# Designing a nanobody against a DUF370 domain-containing protein from Thermaerobacter

Target: MFLHIGSDAILPCREIVAILDAELLRHSQAVRDLVALQQLEKRVTDLSGGQPRSIVVADRGIFLSPISVLTLRRRGNVLLTEGTAPAR

Starting nanobody (numbered sequentially): QVQLVESGGGLVQAGGSLRLSCAASRRTSNISGMAWFRQAPGKEREFVAKIQLWWDEPTYGDSVKGRFTISRDKGKNTVYLQMDSLKPEDTAVYYCAAQVYLTDSTGAESVDYWGQGTQVTVSS

Predicted complex (target, then binder):
């Protein structure tokens, strides 16, 4: 099962650790530090053309997505509903 | 391989205004910040202003706070420096700069790409 995260990029849902609001770059030093550390490993990809709406944290690195957190979570929820055990 | 092209420099009287622009030659999917530096003859390059592109946060050098404004076109790789209340000591070559790595640094050592520079001359 795969999630489309912007441009022509897709990720396996199992590799996704978190989907964060890009506004956290403004307000959270911890998020900025995480991104900077992944940049040192060349594991940051900007899919947004410099206007990120969300930050997708995955096993392979960080993706700056032009797609909102809400939209990505809805896409992931649909995929989880199709492929996961029911949760209450 | 980012090329930065500055424009808008020139001669202006003290108290006047100028607007510099900087266009990147390609979309800059991995550029996290853009900045302006300036260099007067015989002096080191001085930080003027920076904008964090991913969340639009400006930072200013102390000598220009309140007089200069950095901005960008969303969706384009163009950055502007609005310079108001210009003084003779603002006379310098102004350089556009780009940073790949996310950093709080305002030092020249944090710059990955430099423009060619544009002359700004403020007369008394």
């Amino acid at each position: 099962m795969f999630l489309h995260i912007g441009s022509d990029a897709i990720l396996p849902c199992r590799e996704i650790v978190a989907i964060l609001d890009a506004e956290l770059l403004r307000h959270s030093q911890a998020v900025r530090d995480l991104v900077a550390l992944q940049q040192l490993e060349k594991r940051v990809t900007d899919l947004s053309g410099g206007q990120p709406r969300s930050i997708v944290v995955a096993d392979r690195g960080i993706f700056l997505s032009p797609i909102s957190v809400l939209t990505l979570r809805r896409r992931g929820n649909v995929l989880l509903t199709e492929g996961t055990a029911p949760a209450r | 391989q980012v090329q930065l092209v500055e424009s808008g420099g020139g001669l202006v009287q003290a108290g006047g205004s100028l607007r510099l622009s900087c266009a990147a030659s390609r979309r800059t999917s991995n550029i996290s910040g853009m900045a302006w530096f300036r260099q007067a003859p015989g002096k080191e390059r001085e930080f003027v202003a920076k904008i964090q592109l991913w969340w639009d946060e400006p930072t200013y050098g102390d000598s220009v706070k309140g007089r200069f404004t950095i901005s960008r076109d969303k969706g384009k790789n163009t950055v502007y420096l609005q310079m108001d209340s210009l003084k003779p000591e603002d006379t310098a070559v102004y350089y556009c700069a780009a940073q790949v790595y996310l950093t709080d640094s305002t030092g020249a050592e944090s710059v990955d790409y430099w423009g060619q520079g544009t002359q700004v001359t403020v007369s008394s």

Every structure and outcome here comes from prediction, and no affinity has been measured.

## Mutant 1

What do p.Asn30Lys and p.Trp55Met do, when the binder's Asn30 grazes the target's Asp46, and Trp55 packs against its Leu25, Arg26 and Arg32, with a backbone hydrogen bond to Arg26?

They are predicted to impair binding severely, leaving no reliable pose. Methionine may lack the broad face that covers these side chains, although Lys30 could also be responsible.

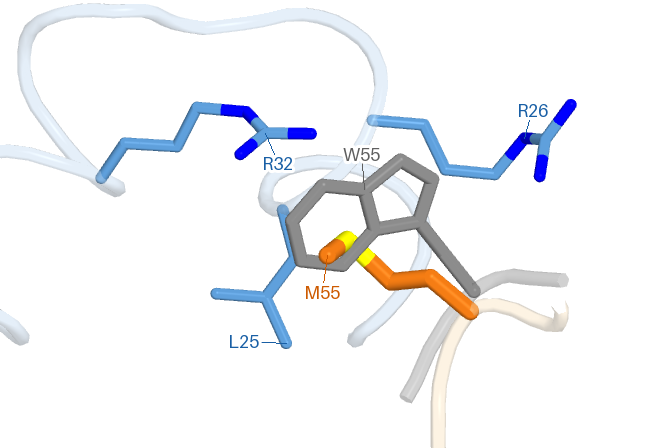
The binder's p.Trp55Met beside target Leu25, Arg26 and Arg32, with the old side chain gray, the new one orange and target residues blue. Throughout, dashed lines are the polar contacts of just the one model drawn; the text follows the consensus of the predictions, so the two can differ.

## Mutant 2

How do p.Asp56Gly and p.Tyr101Arg fare, replacing an aspartate that brushes the target's Arg26 and a tyrosine resting on its Gln39?

This pair is predicted to impair binding, and its placement is uncertain. Both substitutions make the binder more positive, which may suit an arginine-bearing surface poorly.

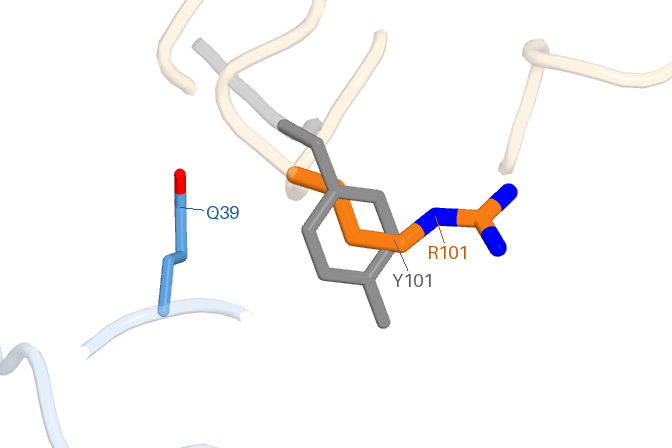
p.Tyr101Arg beside target Gln39.

## Mutant 3

What follows from p.Trp55Tyr alone, changing the CDR2 ring that lies against the target's Leu25, Arg26 and Arg32?

It is predicted to improve binding and becomes the incumbent, the best design so far. Tyr55 keeps all those contacts, including the backbone hydrogen bond. Binder Glu57 gains a salt bridge with target Arg26 and Tyr101 reaches target Leu40, while Trp54 leaves target Leu25. The smaller ring may let its neighbours settle more favorably.

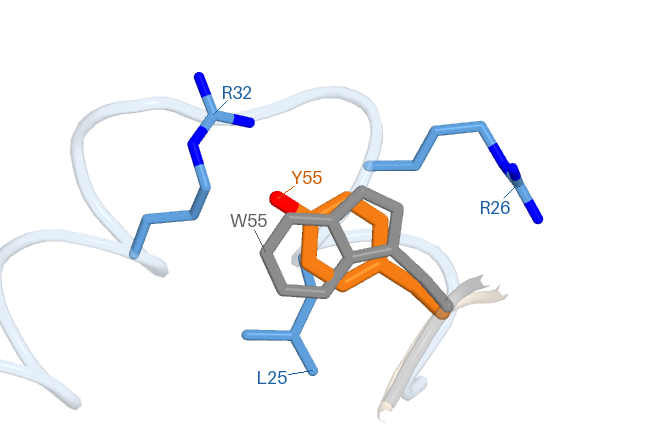
p.Trp55Tyr among target Leu25, Arg26 and Arg32.

## Mutant 4

Glu57 pairs with the target's Arg26, while Leu102 packs against its Arg32 and Val35 and hydrogen-bonds through the backbone to Gln39. What comes of p.Glu57Asp with p.Leu102Met?

Together they are predicted to impair binding sharply. Met102 keeps leucine's contacts, but Asp57, one carbon shorter, apparently cannot hold the salt bridge. New hydrogen bonds from binder Trp54 to target Asp46 and from binder Arg72 to the target's Gly50 backbone do not compensate.

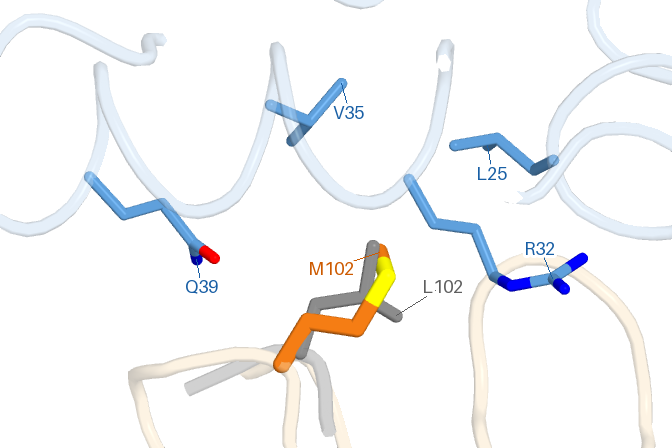
p.Leu102Met with target Leu25, Arg32, Val35 and Gln39.

## Mutant 5

What about p.Asp56Leu and p.Tyr101Gln, where Asp56 skims the target's Arg26 and Tyr101 now covers its Gln39 and Leu40?

The mutant is predicted to impair binding greatly and has no dependable pose. Polar glutamine is probably a poor partner for Leu40, though losing the negative charge at 56 may contribute.

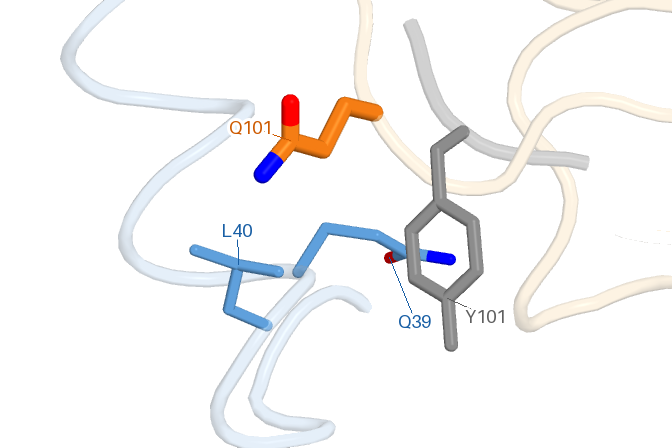
p.Tyr101Gln near target Gln39 and Leu40.

## Mutant 6

Trp54 lies against the target's Gln39, Gly50, Pro52 and Leu64, and Glu57 bridges to its Arg26. How does p.Trp54Met combine with p.Glu57Asp?

The combination is predicted to impair binding heavily, with no trustworthy placement. It removes a wide ring and shortens the acid, and either could be costly.

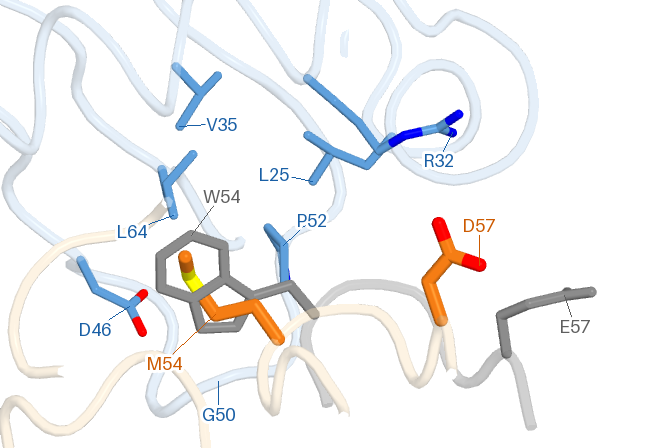
p.Trp54Met and p.Glu57Asp with target Leu25, Arg32, Val35, Asp46, Gly50, Pro52 and Leu64.

## Mutant 7

What results from p.Tyr55Arg and p.Asp104Glu, given Tyr55's packing on the target's Leu25, Arg26 and Arg32, and a salt bridge from CDR3's Asp104 to that same Arg32?

These substitutions are predicted to impair binding severely, and the pose becomes unreliable. Arg55 would sit between two target arginines, making repulsion plausible, but the longer acid is not tested separately.

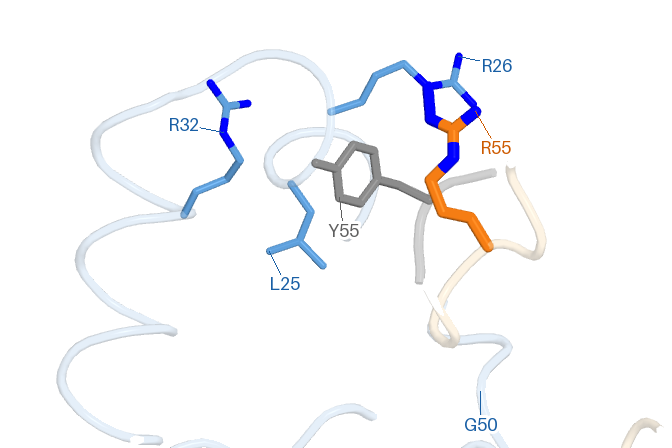
p.Tyr55Arg near target Leu25, Arg26, Arg32 and Gly50.

## Mutant 8

Leu53 makes only glancing contact with the target's Gly50, whereas Leu102 sits on its Arg32 and Val35 and bonds to Gln39. What do p.Leu53Gln and p.Leu102His bring?

They are predicted to impair binding by a wide margin, leaving the complex ill defined. Both introduce polarity, and histidine may fit poorly against valine and the arginine's hydrocarbon stem.

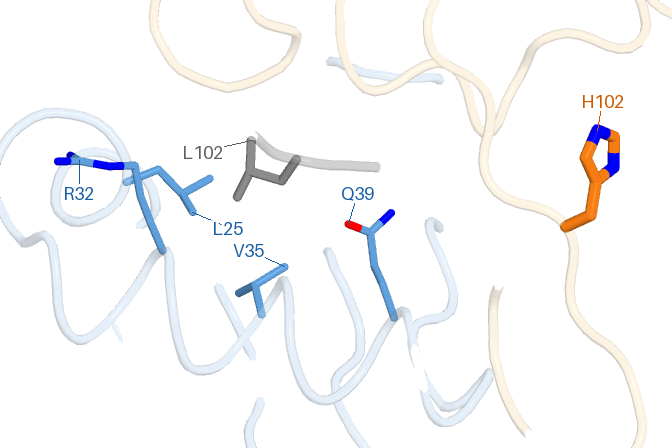
p.Leu102His laid onto the earlier design's pose, with target Leu25, Arg32, Val35 and Gln39.

## Mutant 9

How does p.Tyr101Asn fare alone, replacing the ring on the target's Gln39 and Leu40?

It is predicted to impair binding. Asn101 still touches Gln39 but loses Leu40, suggesting that this position benefits from reach and nonpolar surface.

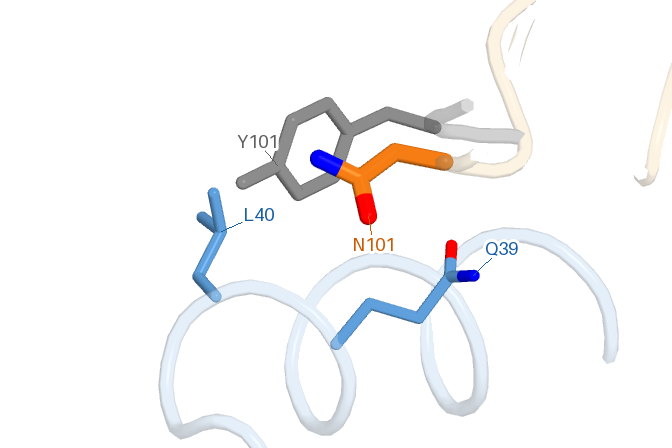
p.Tyr101Asn beside target Gln39 and Leu40.

## Mutant 10

With Tyr55 on the target's Leu25, Arg26 and Arg32, and Tyr101 on its Gln39 and Leu40, what do p.Tyr55Trp and p.Tyr101Leu do?

The pair is predicted to impair binding strongly, although both new residues keep their predecessors' contacts. Binder Trp54 gains target Leu25 and Val35, but Glu57 loses its salt bridge. This partly reverses the changes in mutant 3, hinting that Trp55 disfavors the bridge.

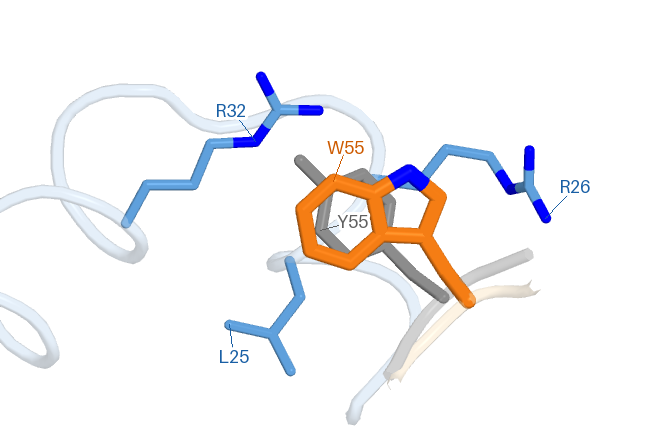
p.Tyr55Trp among target Leu25, Arg26 and Arg32.

## Mutant 11

What if the same two tyrosines, on the target's Arg26 and Gln39 patches respectively, undergo p.Tyr55Trp and p.Tyr101Thr?

This version is predicted to impair binding greatly, and no credible pose emerges. Short threonine may fail to reach Leu40, compounding the return to tryptophan.

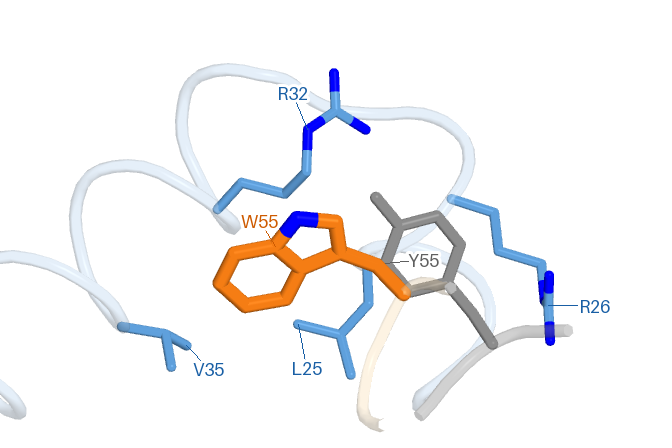
p.Tyr55Trp with target Leu25, Arg26, Arg32 and Val35.

## Mutant 12

Tyr55 packs against the target's Arg26 and Glu57 pairs with its charge. What is the effect of p.Tyr55Trp with p.Glu57Gly?

Changing both is predicted to impair binding. Trp55 retains the tyrosine's contacts, Gly57 makes no lasting ones, and binder Arg72 gains a hydrogen bond to the target's Gly50 backbone. The missing salt bridge is a likely cost, though not an isolated one.

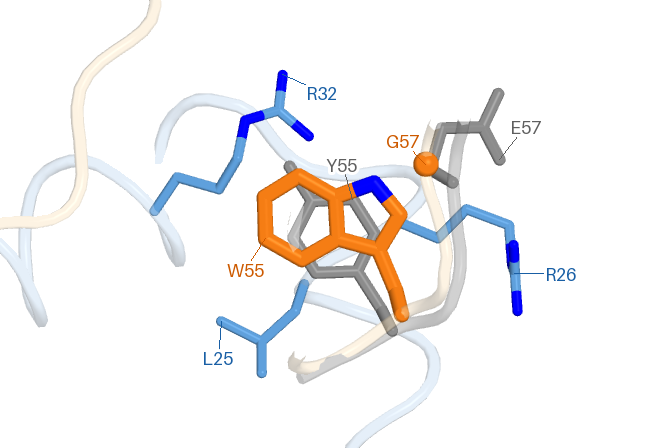
p.Tyr55Trp and p.Glu57Gly near target Leu25, Arg26 and Arg32.

## Mutant 13

What does p.Trp54Ser do to the residue spanning the target's Gln39, Gly50, Pro52 and Leu64?

By itself, it is predicted to impair binding severely, with no convincing pose. Serine presumably leaves this largely nonpolar patch uncovered.

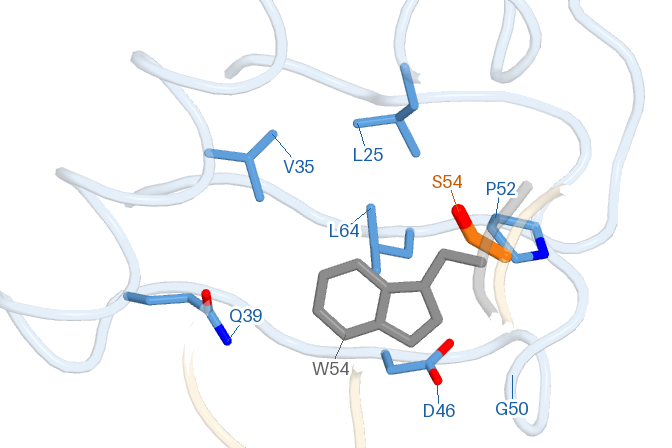
p.Trp54Ser laid onto the earlier design's pose, with target Leu25, Val35, Gln39, Asp46, Gly50, Pro52 and Leu64.

## Mutant 14

And how does p.Trp54Tyr fare, putting a different aromatic on those four target residues?

It too is predicted to impair binding sharply and cannot be placed reliably. Aromaticity alone seems insufficient, so the size and shape of tryptophan's double ring probably matter.

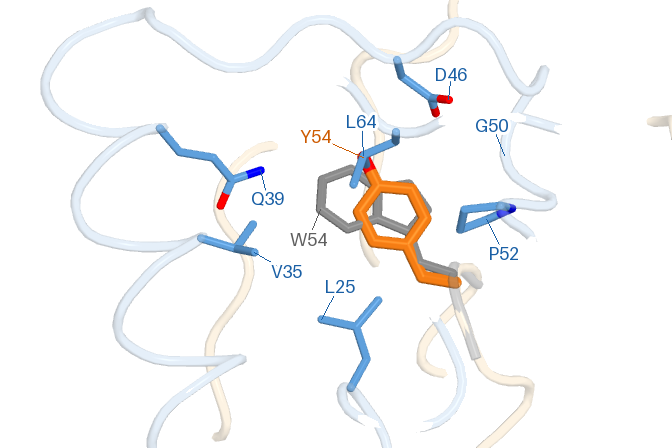
p.Trp54Tyr with target Leu25, Val35, Gln39, Asp46, Gly50, Pro52 and Leu64.

## Mutant 15

Binder Gln52 has no persistent target contact, while Tyr55 rests on the target's Leu25, Arg26 and Arg32. What comes of p.Gln52Glu with p.Tyr55Trp?

These are predicted to impair binding heavily, leaving the pose uncertain. Trp55 is compatible with a defined pose in other designs, so the new charge may contribute, but the contacts do not explain how.

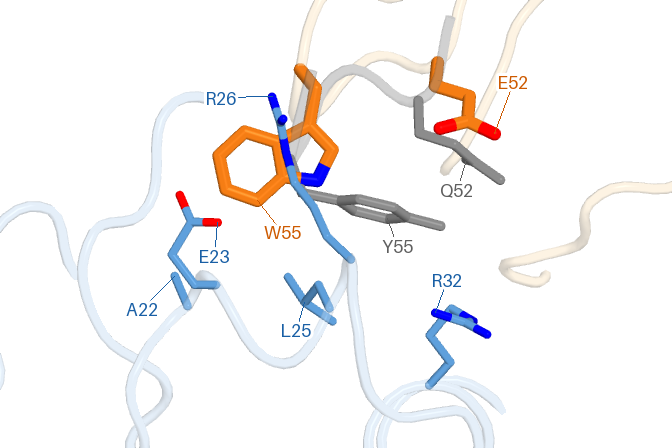
p.Tyr55Trp and p.Gln52Glu near target Ala22, Glu23, Leu25, Arg26 and Arg32.

## Mutant 16

How do p.Tyr55Phe and p.Leu102Ser fare, altering two residues that pack against the target's Arg32, along with its Leu25 and Arg26 or its Val35 respectively?

The mutant is predicted to impair binding greatly and lacks a dependable pose. Serine gives up leucine's nonpolar bulk, a plausible cause, and the role of the lost tyrosine hydroxyl remains unresolved.

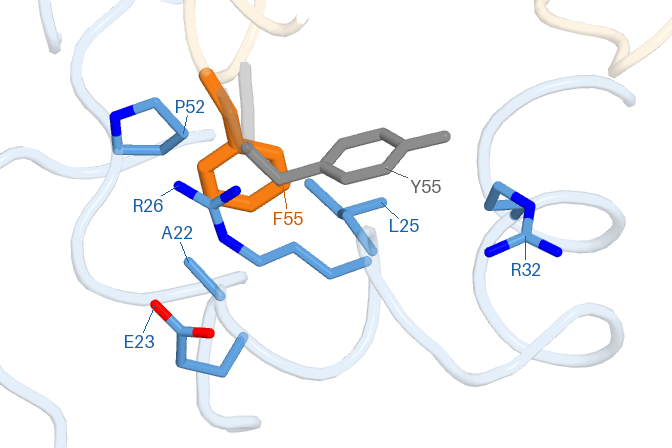
p.Tyr55Phe with target Ala22, Glu23, Leu25, Arg26, Arg32 and Pro52.

## Mutant 17

Val100 makes a backbone hydrogen bond to the target's Gln39, and Tyr101 covers its Gln39 and Leu40. What do p.Val100His and p.Tyr101Leu do?

Together they are predicted to improve binding, and this mutant becomes the incumbent. His100 keeps the hydrogen bond, while Leu101 adds target Ala36 to its packing. Farther away, backbone hydrogen bonds appear from binder Asn30 to target Asp46 and from Lys74 to target Gln51, suggesting a snugger overall fit. Neither substitution earns the credit alone: Leu101 also appears in mutant 10, with Trp55 and Val100, and the opposite outcome.

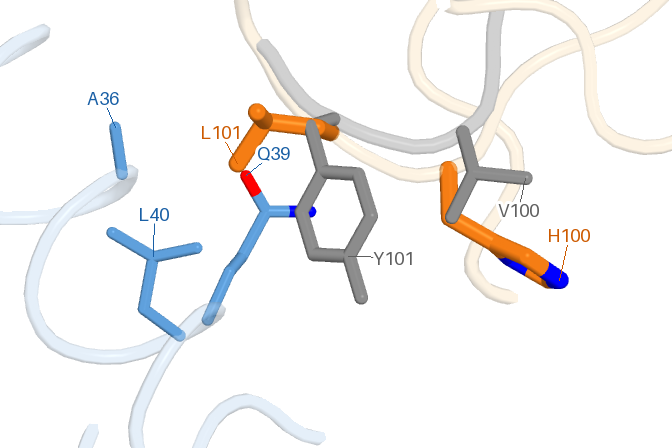
p.Tyr101Leu and p.Val100His beside target Ala36, Gln39 and Leu40.

## Mutant 18

What does p.Ser29His do in CDR1, where serine just grazes the target's Asp46 and Gly49?

It is predicted to leave binding essentially unchanged, so the incumbent stays. His29 only brushes Asp46, probably too peripheral a contact to matter.

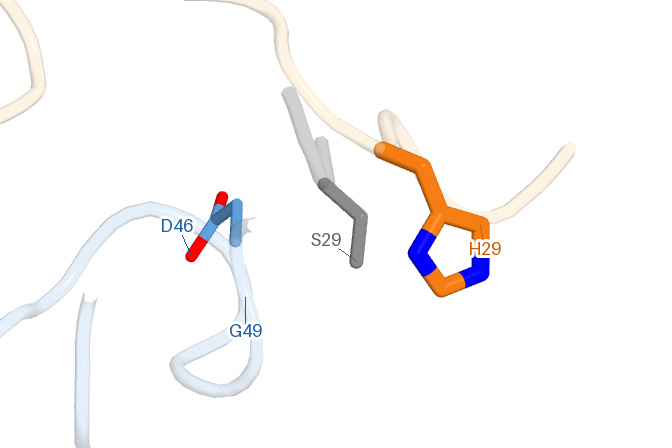
p.Ser29His near target Asp46 and Gly49.

## The resulting design

Mutant 17 is the best overall, carrying p.Trp55Tyr, p.Val100His and p.Tyr101Leu. It is predicted to improve binding greatly over the start, with a confidently modelled interface.

Final nanobody: QVQLVESGGGLVQAGGSLRLSCAASRRTSNISGMAWFRQAPGKEREFVAKIQLWYDEPTYGDSVKGRFTISRDKGKNTVYLQMDSLKPEDTAVYYCAAQHLLTDSTGAESVDYWGQGTQVTVSS

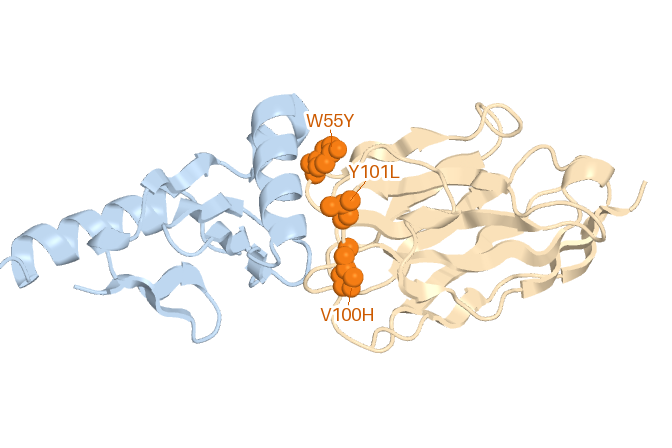
The whole final complex, with the target pale blue, the binder pale orange and side chains that differ from the start as orange spheres.

## What this target wants

In CDR2, the predictions favor tryptophan at 54 against the target's Gln39, Gly50, Pro52 and Leu64, and tyrosine at 55 against its Leu25, Arg26 and Arg32. Glutamate at 57 appears to supply the charge and reach that target Arg26 calls for.

In CDR3, they favor nonpolar bulk along the target's helix: leucine at 101, paired with His100, over Ala36, Gln39 and Leu40, and leucine at 102 against Arg32 and Val35. Backbone hydrogen bonds from binder positions 100 and 102 to target Gln39, Asn30 to target Asp46 and Lys74 to target Gln51 complete the interface.

Single substitutions argue against shrinking Trp54 or placing a short polar residue at 101. Paired ones caution, less directly, against positive charge near the target's arginines, a shorter side chain at 57 and polar residues at 102.